Designing a minibinder against an NTF2-family protein

The surface we are looking at is built mostly from beta strands, with a few adjoining loops, and mixes hydrophobic side chains with charged ones. It belongs to a nuclear transport factor 2 family protein from Sphaerotilaceae, and a 70-residue minibinder covers it with its third and fourth helices.

The target sequence is: MNRIRTVAATSMVALIMGASMQSNAAAESTKDQVWAAELAFARTMAERDLKGFSGFVAEEAIFFAGTDVLRGRSRVVEGWSKYFVDSEAPFSWEPDQVEVLESGTLALSTGPVRDKQGSVVARFNSVWRLEAGGQWRVVFDKGSPPSPGPQR

The binder starts as: MDFEEEIYAEFDEFYEEFGEEELRIFEELMENLEWILEGADLDNPRMRQLIRDLLELFRQIMERARRERR

Structure prediction before any mutation:
Amino acid sequence: MNRIRTVAATSMVALIMGASMQSNAAAESTKDQVWAAELAFARTMAERDLKGFSGFVAEEAIFFAGTDVLRGRSRVVEGWSKYFVDSEAPFSWEPDQVEVLESGTLALSTGPVRDKQGSVVARFNSVWRLEAGGQWRVVFDKGSPPSPGPQR
Amino acid sequence: MDFEEEIYAEFDEFYEEFGEEELRIFEELMENLEWILEGADLDNPRMRQLIRDLLELFRQIMERARRERR
Repeated sequence: MNRIRTVAATSMVALIMGASMQSNAAAESTKDQVWAAELAFARTMAERDLKGFSGFVAEEAIFFAGTDVLRGRSRVVEGWSKYFVDSEAPFSWEPDQVEVLESGTLALSTGPVRDKQGSVVARFNSVWRLEAGGQWRVVFDKGSPPSPGPQR
Repeated sequence: MDFEEEIYAEFDEFYEEFGEEELRIFEELMENLEWILEGADLDNPRMRQLIRDLLELFRQIMERARRERR
């Protein structure tokens, strides 16, 4: 009797630990995907690639730029096109935090926005959605103090 | 209960459940949500589900902040 209970208890503990490790690995993998997507999104600005930028923006995305609200991919791309005109990017950004919904289908990424001199001038906040085709796209974007948009 | 009432009822639960530090995080996230609620097509069930998922994510963030506060 005691040997059977001891074996069962050991197996239950191993199963619980195994399941927990698998759940953590899946969450870390999804976080890595969103982190990579944000880096790739930021890279479109550095590479002066407006078409690539558009590909990261969801069709129904809403970008908040100070008092302006850009609704839909076309309006977002039009409103951001001015930042892709010069040969040098006016600003850069990178994530320093990513939070992933337990379902793995939505994430929030945040991080510093830097001007051409490397000074932090804002933080970005992007909400990413996993689309049916398996790609991540930005559905909401807003900056926090002082402004969501870059300065010239 | 209509969708906006559902969302604002959840806000009330956050204010009852979380402390001042977690609620500072929520209030920063909340600026984005209020703009979304004003601008989004809330008759679209896909948009409603997206907003519900976003609120669940906000809850996860605040719960983590509470666990790490000590």

Every structure and every effect on binding here is computed by a model, and none is measured. Each round makes replacements in the working design, the best binder so far, and is compared with it.

We begin with Glu31Gln/Arg64Ala. The binder's Glu31, in helix 3, grazes target Lys142, while Arg64, in helix 4, forms a salt bridge with target Glu99. Predicted affinity is lower. Gln31 still brushes the lysine, but Ala64 makes no steady contact, so the lost charge pair is the likely cost.

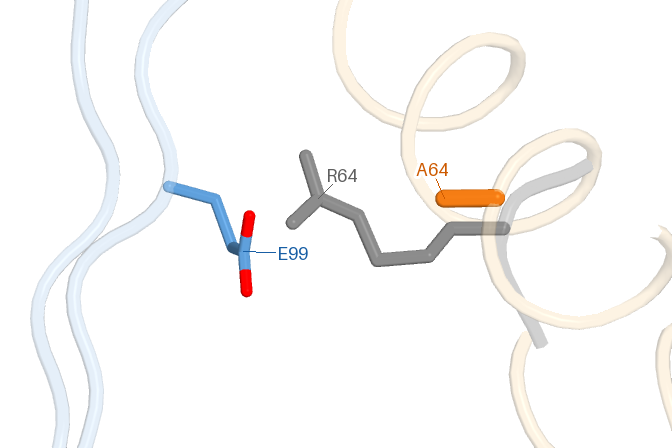
Arg64Ala beside target Glu99, with the old side chain gray, the new one orange and target residues blue. In every panel, a dashed line is a polar contact in that particular model; a bond that most other predictions lack is treated as absent in the text.

Round two is Ile36Phe/Leu50Lys. Ile36 rests on the target's Phe64 and Phe140, and Leu50 on its Val139 and Phe140. The variant falls far behind in the prediction, and the model cannot place it with confidence. A bulky ring may crowd this hydrophobic patch, or a charge may be unwelcome there.

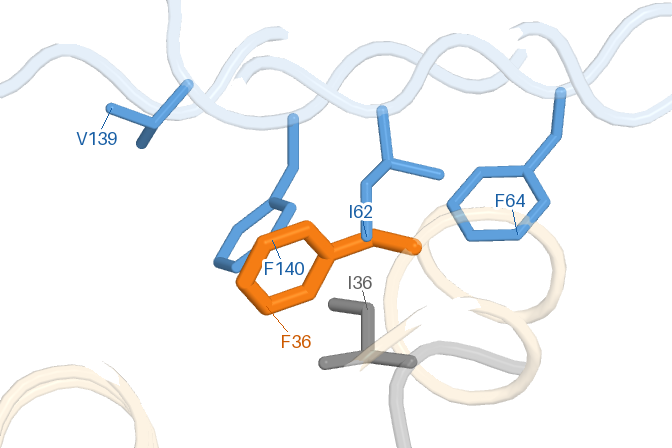
Ile36Phe, overlaid on the earlier pose, with target Ile62, Phe64, Val139 and Phe140.

Next comes Leu54Gln/Leu57Glu, both in helix 4. Leu54 lies against target Leu106, Val127 and Phe140, and Leu57 against target Glu99, Val100, Leu101, Ala107 and Leu108. By the model, this binder is far less likely to bind. No reliable pose emerges, probably because polar groups pay to shed water on such a greasy surface.

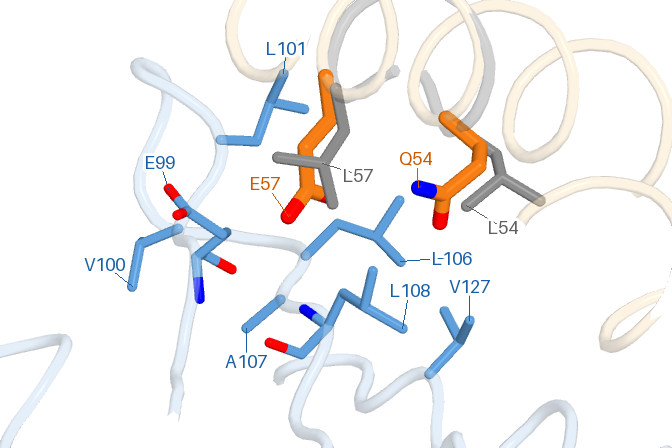
Leu54Gln/Leu57Glu, overlaid on the earlier pose, with target Glu99, Leu101, Leu106, Leu108 and Val127.

Round four tries Ile25Pro/Trp35Asp. Ile25 sits in a loop with no steady target contact, and Trp35, in helix 3, covers target Phe64 and Val69. The modelled interaction gets stronger, and this becomes the working design. Asp35 still touches Phe64 and forms a salt bridge with target Lys142, while Pro25 just reaches target Gln151. Elsewhere, the binder's Glu28 gains a hydrogen bond to target Ser144 and its Arg46 a salt bridge with target Glu131. Target Phe140 trades the binder's Leu50 and Leu54 for Asn32, and Ile36 leaves target Phe64. The new charge pairs plausibly help, though the proline may also contribute by stiffening its loop.

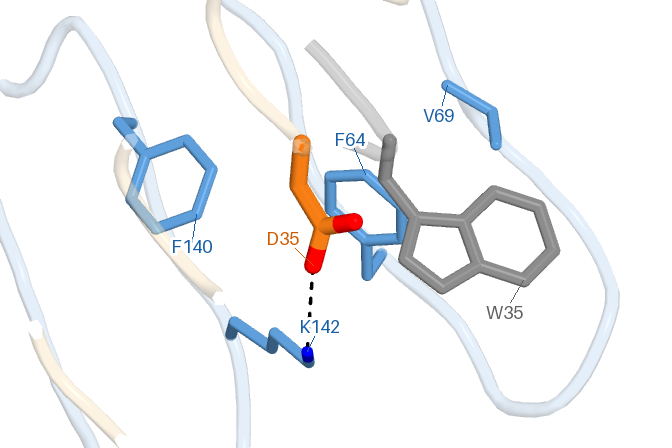
Trp35Asp with target Phe64, Val69, Phe140 and Lys142.

Now consider Glu16Thr/Asn32Glu. Glu16, in helix 1, has no steady partner on the target, and Asn32, in helix 3, leans on target Phe140. The pair underperforms badly in silico. Thr16 stays out of contact, Glu32 lies against target Lys142 instead, and the binder's links to target Ser144 and Glu131 disappear. An extra acid near Glu28 and Asp35 may disturb how the helix sits.

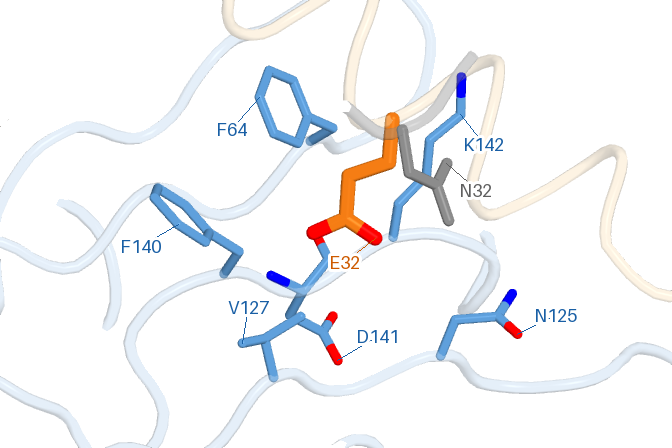
Asn32Glu with target Phe64, Asn125, Val127, Phe140 and Lys142.

Round six brings Glu10Gln/Leu54Phe. Glu10, in helix 1, is off the interface, while Leu54 touches target Leu106 and Val127. Predicted affinity is about the same, so the working design stands. Phe54 keeps Val127, and the binder's Asp53 picks up Leu106. There appears to be room for a larger hydrophobic group, but no reward for it.

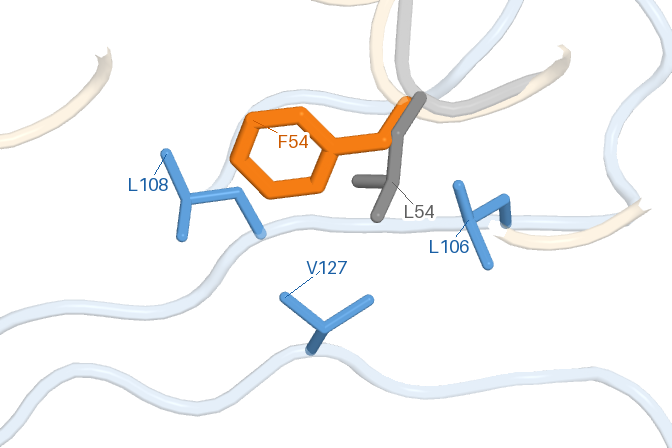
Leu54Phe with target Leu106, Leu108 and Val127.

In Glu10Asp/Arg64Leu, the same noncontacting glutamate changes along with the arginine that pairs with target Glu99. The modelled interaction gets much weaker. Leu64 only skims Glu99, and the bridge from binder Arg46 to target Glu131 also goes. Since Asp10 makes no contact, the missing positive charge is the likelier cause.

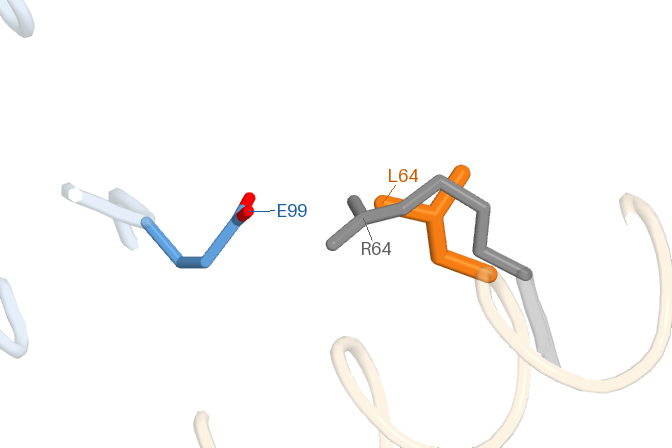
Arg64Leu beside target Glu99.

Round eight is Leu50Trp/Arg64Ala. Leu50 now nestles against target Leu106 and Val139, and Arg64 holds target Glu99. This one comes out far behind in the prediction, with no trustworthy pose. Ala64 was part of a milder loss in round one, which suggests that tryptophan adds a problem of size, although the surrounding design has changed since then.

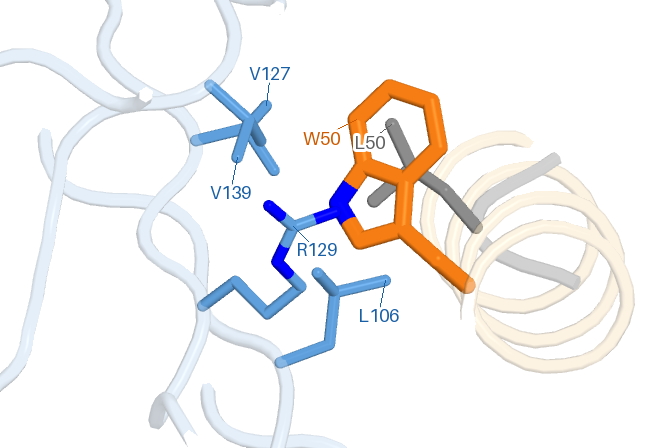
Leu50Trp with target Leu106, Val127, Arg129 and Val139.

Then we have Asp35His/Arg64Leu. Asp35 touches target Phe64 and pairs with target Lys142, and Arg64 pairs with target Glu99. The model finds binding far less likely and settles on no convincing arrangement. Each helix gives up a charged partner for the target, but Leu64 has already accompanied a large loss, so we cannot judge histidine separately.

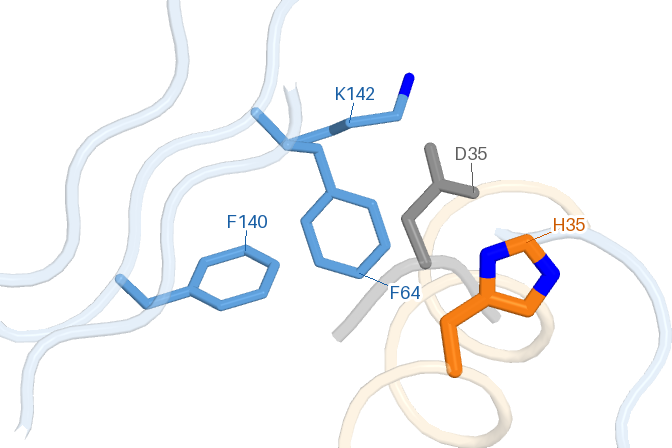
Asp35His with target Phe64, Phe140 and Lys142.

Round ten tests Ala9Ile/Leu57Tyr. Ala9, in helix 1, makes no steady target contact, while Leu57 sits among target Glu99, Val100, Leu101 and Ala107. Predicted affinity is much lower, and the binder's placement becomes uncertain. Tyrosine may be too large for a site that fits leucine, though Ile9 could also upset the binder's own packing.

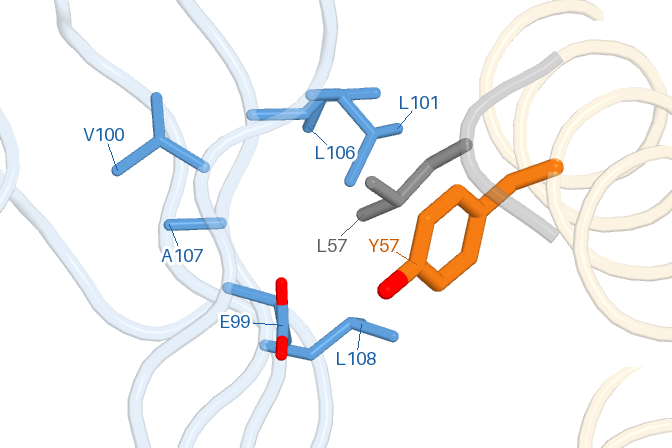
Leu57Tyr with target Glu99, Val100, Leu101, Leu106, Ala107 and Leu108.

We turn to Glu38Thr/Gln60Asn. Glu38 lightly touches target Arg71. Gln60, in helix 4, hydrogen bonds to the backbone of target Val100 and Glu102 and lies against Leu101 and Glu102. In silico, the variant underperforms by a wide margin. Thr38 keeps its faint contact, but Asn60 loses the hydrogen bonds. It carries the same amide on a side chain one carbon shorter, and apparently cannot reach.

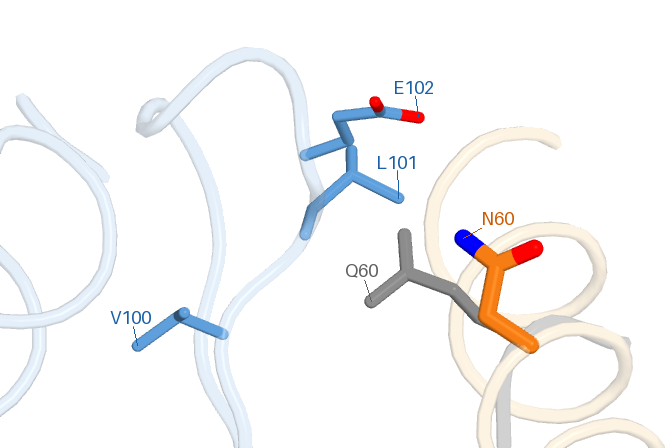
Gln60Asn with target Val100, Leu101 and Glu102.

Round twelve is Glu28Phe/Leu57Asn. Glu28, in helix 3, hydrogen bonds to target Asn125 and Ser144, and Leu57 occupies its site beside target Val100 and Leu101. The result is far less likely to bind, by the model, which offers no dependable pose. Either mismatch could explain it: phenylalanine cannot make those hydrogen bonds, and asparagine is a poor substitute for a hydrophobic anchor.

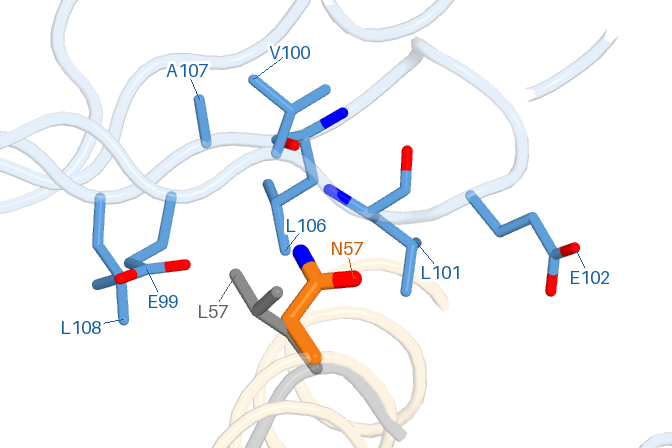
Leu57Asn, overlaid on the earlier pose, with target Glu99, Val100, Leu101, Ala107 and Leu108.

Gly39Ser/Ala40Tyr takes us to the end of helix 3. The backbone of Gly39 hydrogen bonds to target Arg71, and Ala40, in the following loop, grazes target Ile62. The modelled interaction gets weaker. Yet Ser39 adds a hydrogen bond to Arg71, and Tyr40 rests on Ile62 and bonds to the backbone of target Glu60. These contacts do not explain the loss.

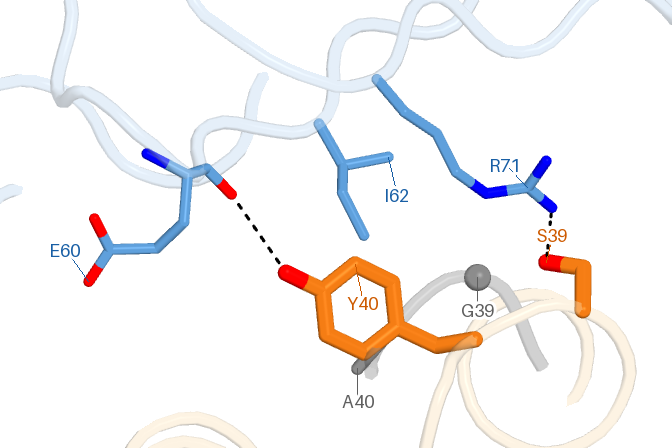
Gly39Ser/Ala40Tyr with target Glu60, Ile62 and Arg71.

Round fourteen makes Asp35Lys/Met47Leu. Asp35 contacts target Phe64 and Lys142, and Met47, in helix 4, lies on target Glu60. Predicted affinity drops sharply. The binder shifts, leaving Leu47 without a steady contact, and the backbone of Lys35 takes over from Gly39 in bonding to target Arg71. Repulsion between Lys35 and target Lys142 may drive the move.

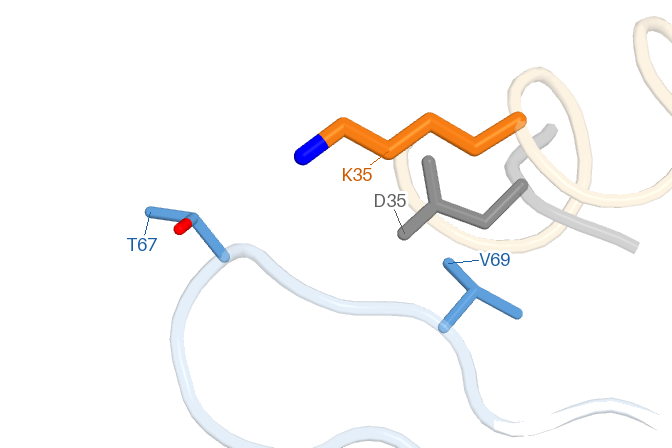
Asp35Lys, with the old binder overlaid on the new pose, beside target Thr67 and Val69.

Next is Glu63Asp/Arg64Lys, in helix 4. Glu63 has no steady target contact, and Arg64 bridges to target Glu99. The variant comes out behind in the prediction, even though Lys64 keeps the salt bridge. Arginine's broad guanidinium group may hold the glutamate better, or aspartate may destabilize the helix.

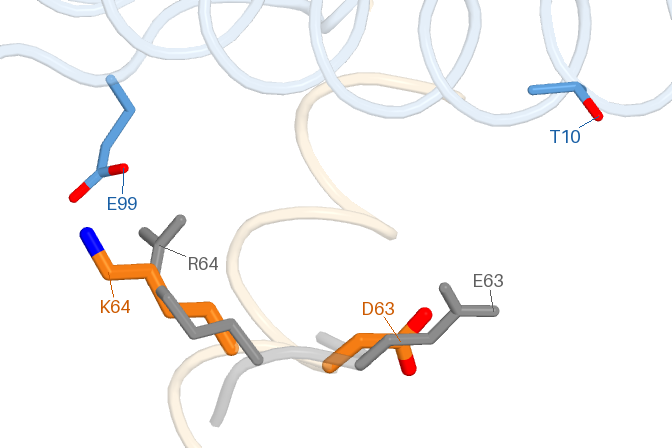
Glu63Asp/Arg64Lys with target Thr10 and Glu99.

Round sixteen is Ile36Leu/Gly39Val. Ile36 touches target Phe140, and Gly39 offers only its backbone to target Arg71. This pair outperforms the working design in silico and replaces it. Leu36 stays on Phe140, while Val39 keeps the backbone bond and settles against target Ile62, Phe64 and Val69. Valine probably fills a hydrophobic space that glycine leaves empty and serine suits poorly, though leucine may share the credit.

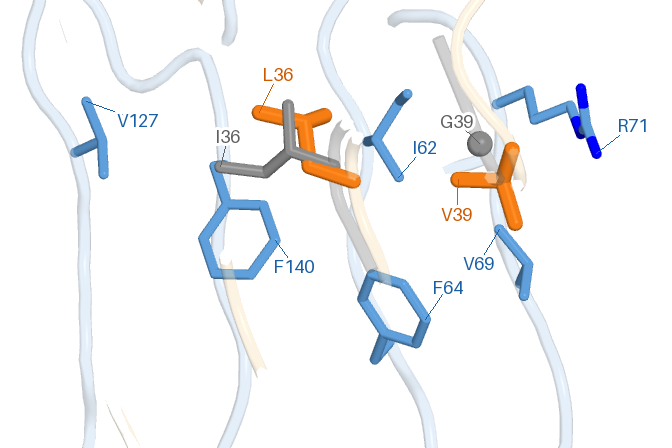
Ile36Leu/Gly39Val with target Ile62, Phe64, Val69, Arg71 and Phe140.

Round seventeen tries Asp2Ser/Asn32Ile. Asp2, in the binder's opening loop, is out of contact, and Asn32 leans on target Phe140. Predicted affinity is essentially unchanged, and neither replacement is kept. Ile32 meets the same ring, so this position seems to accept an uncharged side chain whether polar or hydrophobic.

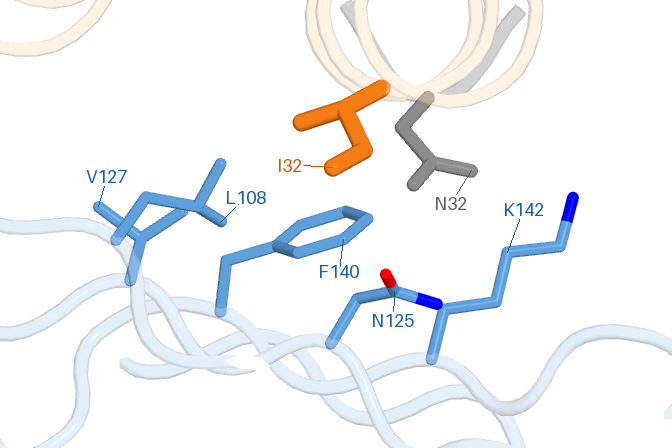
Asn32Ile with target Leu108, Asn125, Val127, Phe140 and Lys142.

The best design is therefore the one from round sixteen, carrying Ile25Pro/Trp35Asp/Ile36Leu/Gly39Val. It comes out far ahead of the start in the prediction, with a confidently modelled interface.

Its sequence is: MDFEEEIYAEFDEFYEEFGEEELRPFEELMENLEDLLEVADLDNPRMRQLIRDLLELFRQIMERARRERR

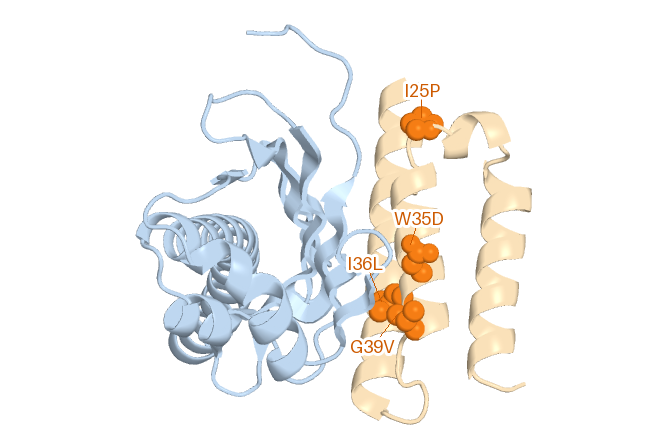
The final complex, with the target pale blue, the binder pale orange and side chains that differ from the start as orange spheres.

So what does this target want? The predictions favor a center of medium-sized hydrophobic side chains. On helix 3, Leu36 meets target Phe140, and Val39 meets target Ile62, Phe64 and Val69. On helix 4, Leu50 and Leu54 cover target Leu106, Val127 and Val139, and Leu57 sits by target Val100, Leu101 and Ala107. Around that center, they favor polar partners of the right charge and reach: Glu28 for target Ser144, Asp35 for target Lys142, Arg46 for target Glu60 and Glu131, Gln60 for the target backbone at Val100 and Glu102, and Arg64 for target Glu99.

The predictions disfavor designs with charged or polar groups in the hydrophobic center, large rings at binder positions 36, 50 or 57, an acid at 32, a positive charge at 35, a shorter amide at 60, or a substitute for Arg64. Some latitude appears at 32 for isoleucine and at 54 for phenylalanine. Because replacements come in pairs, each preference is an inference, best supported at positions 57 and 64, where several different substitutes all accompany a predicted loss.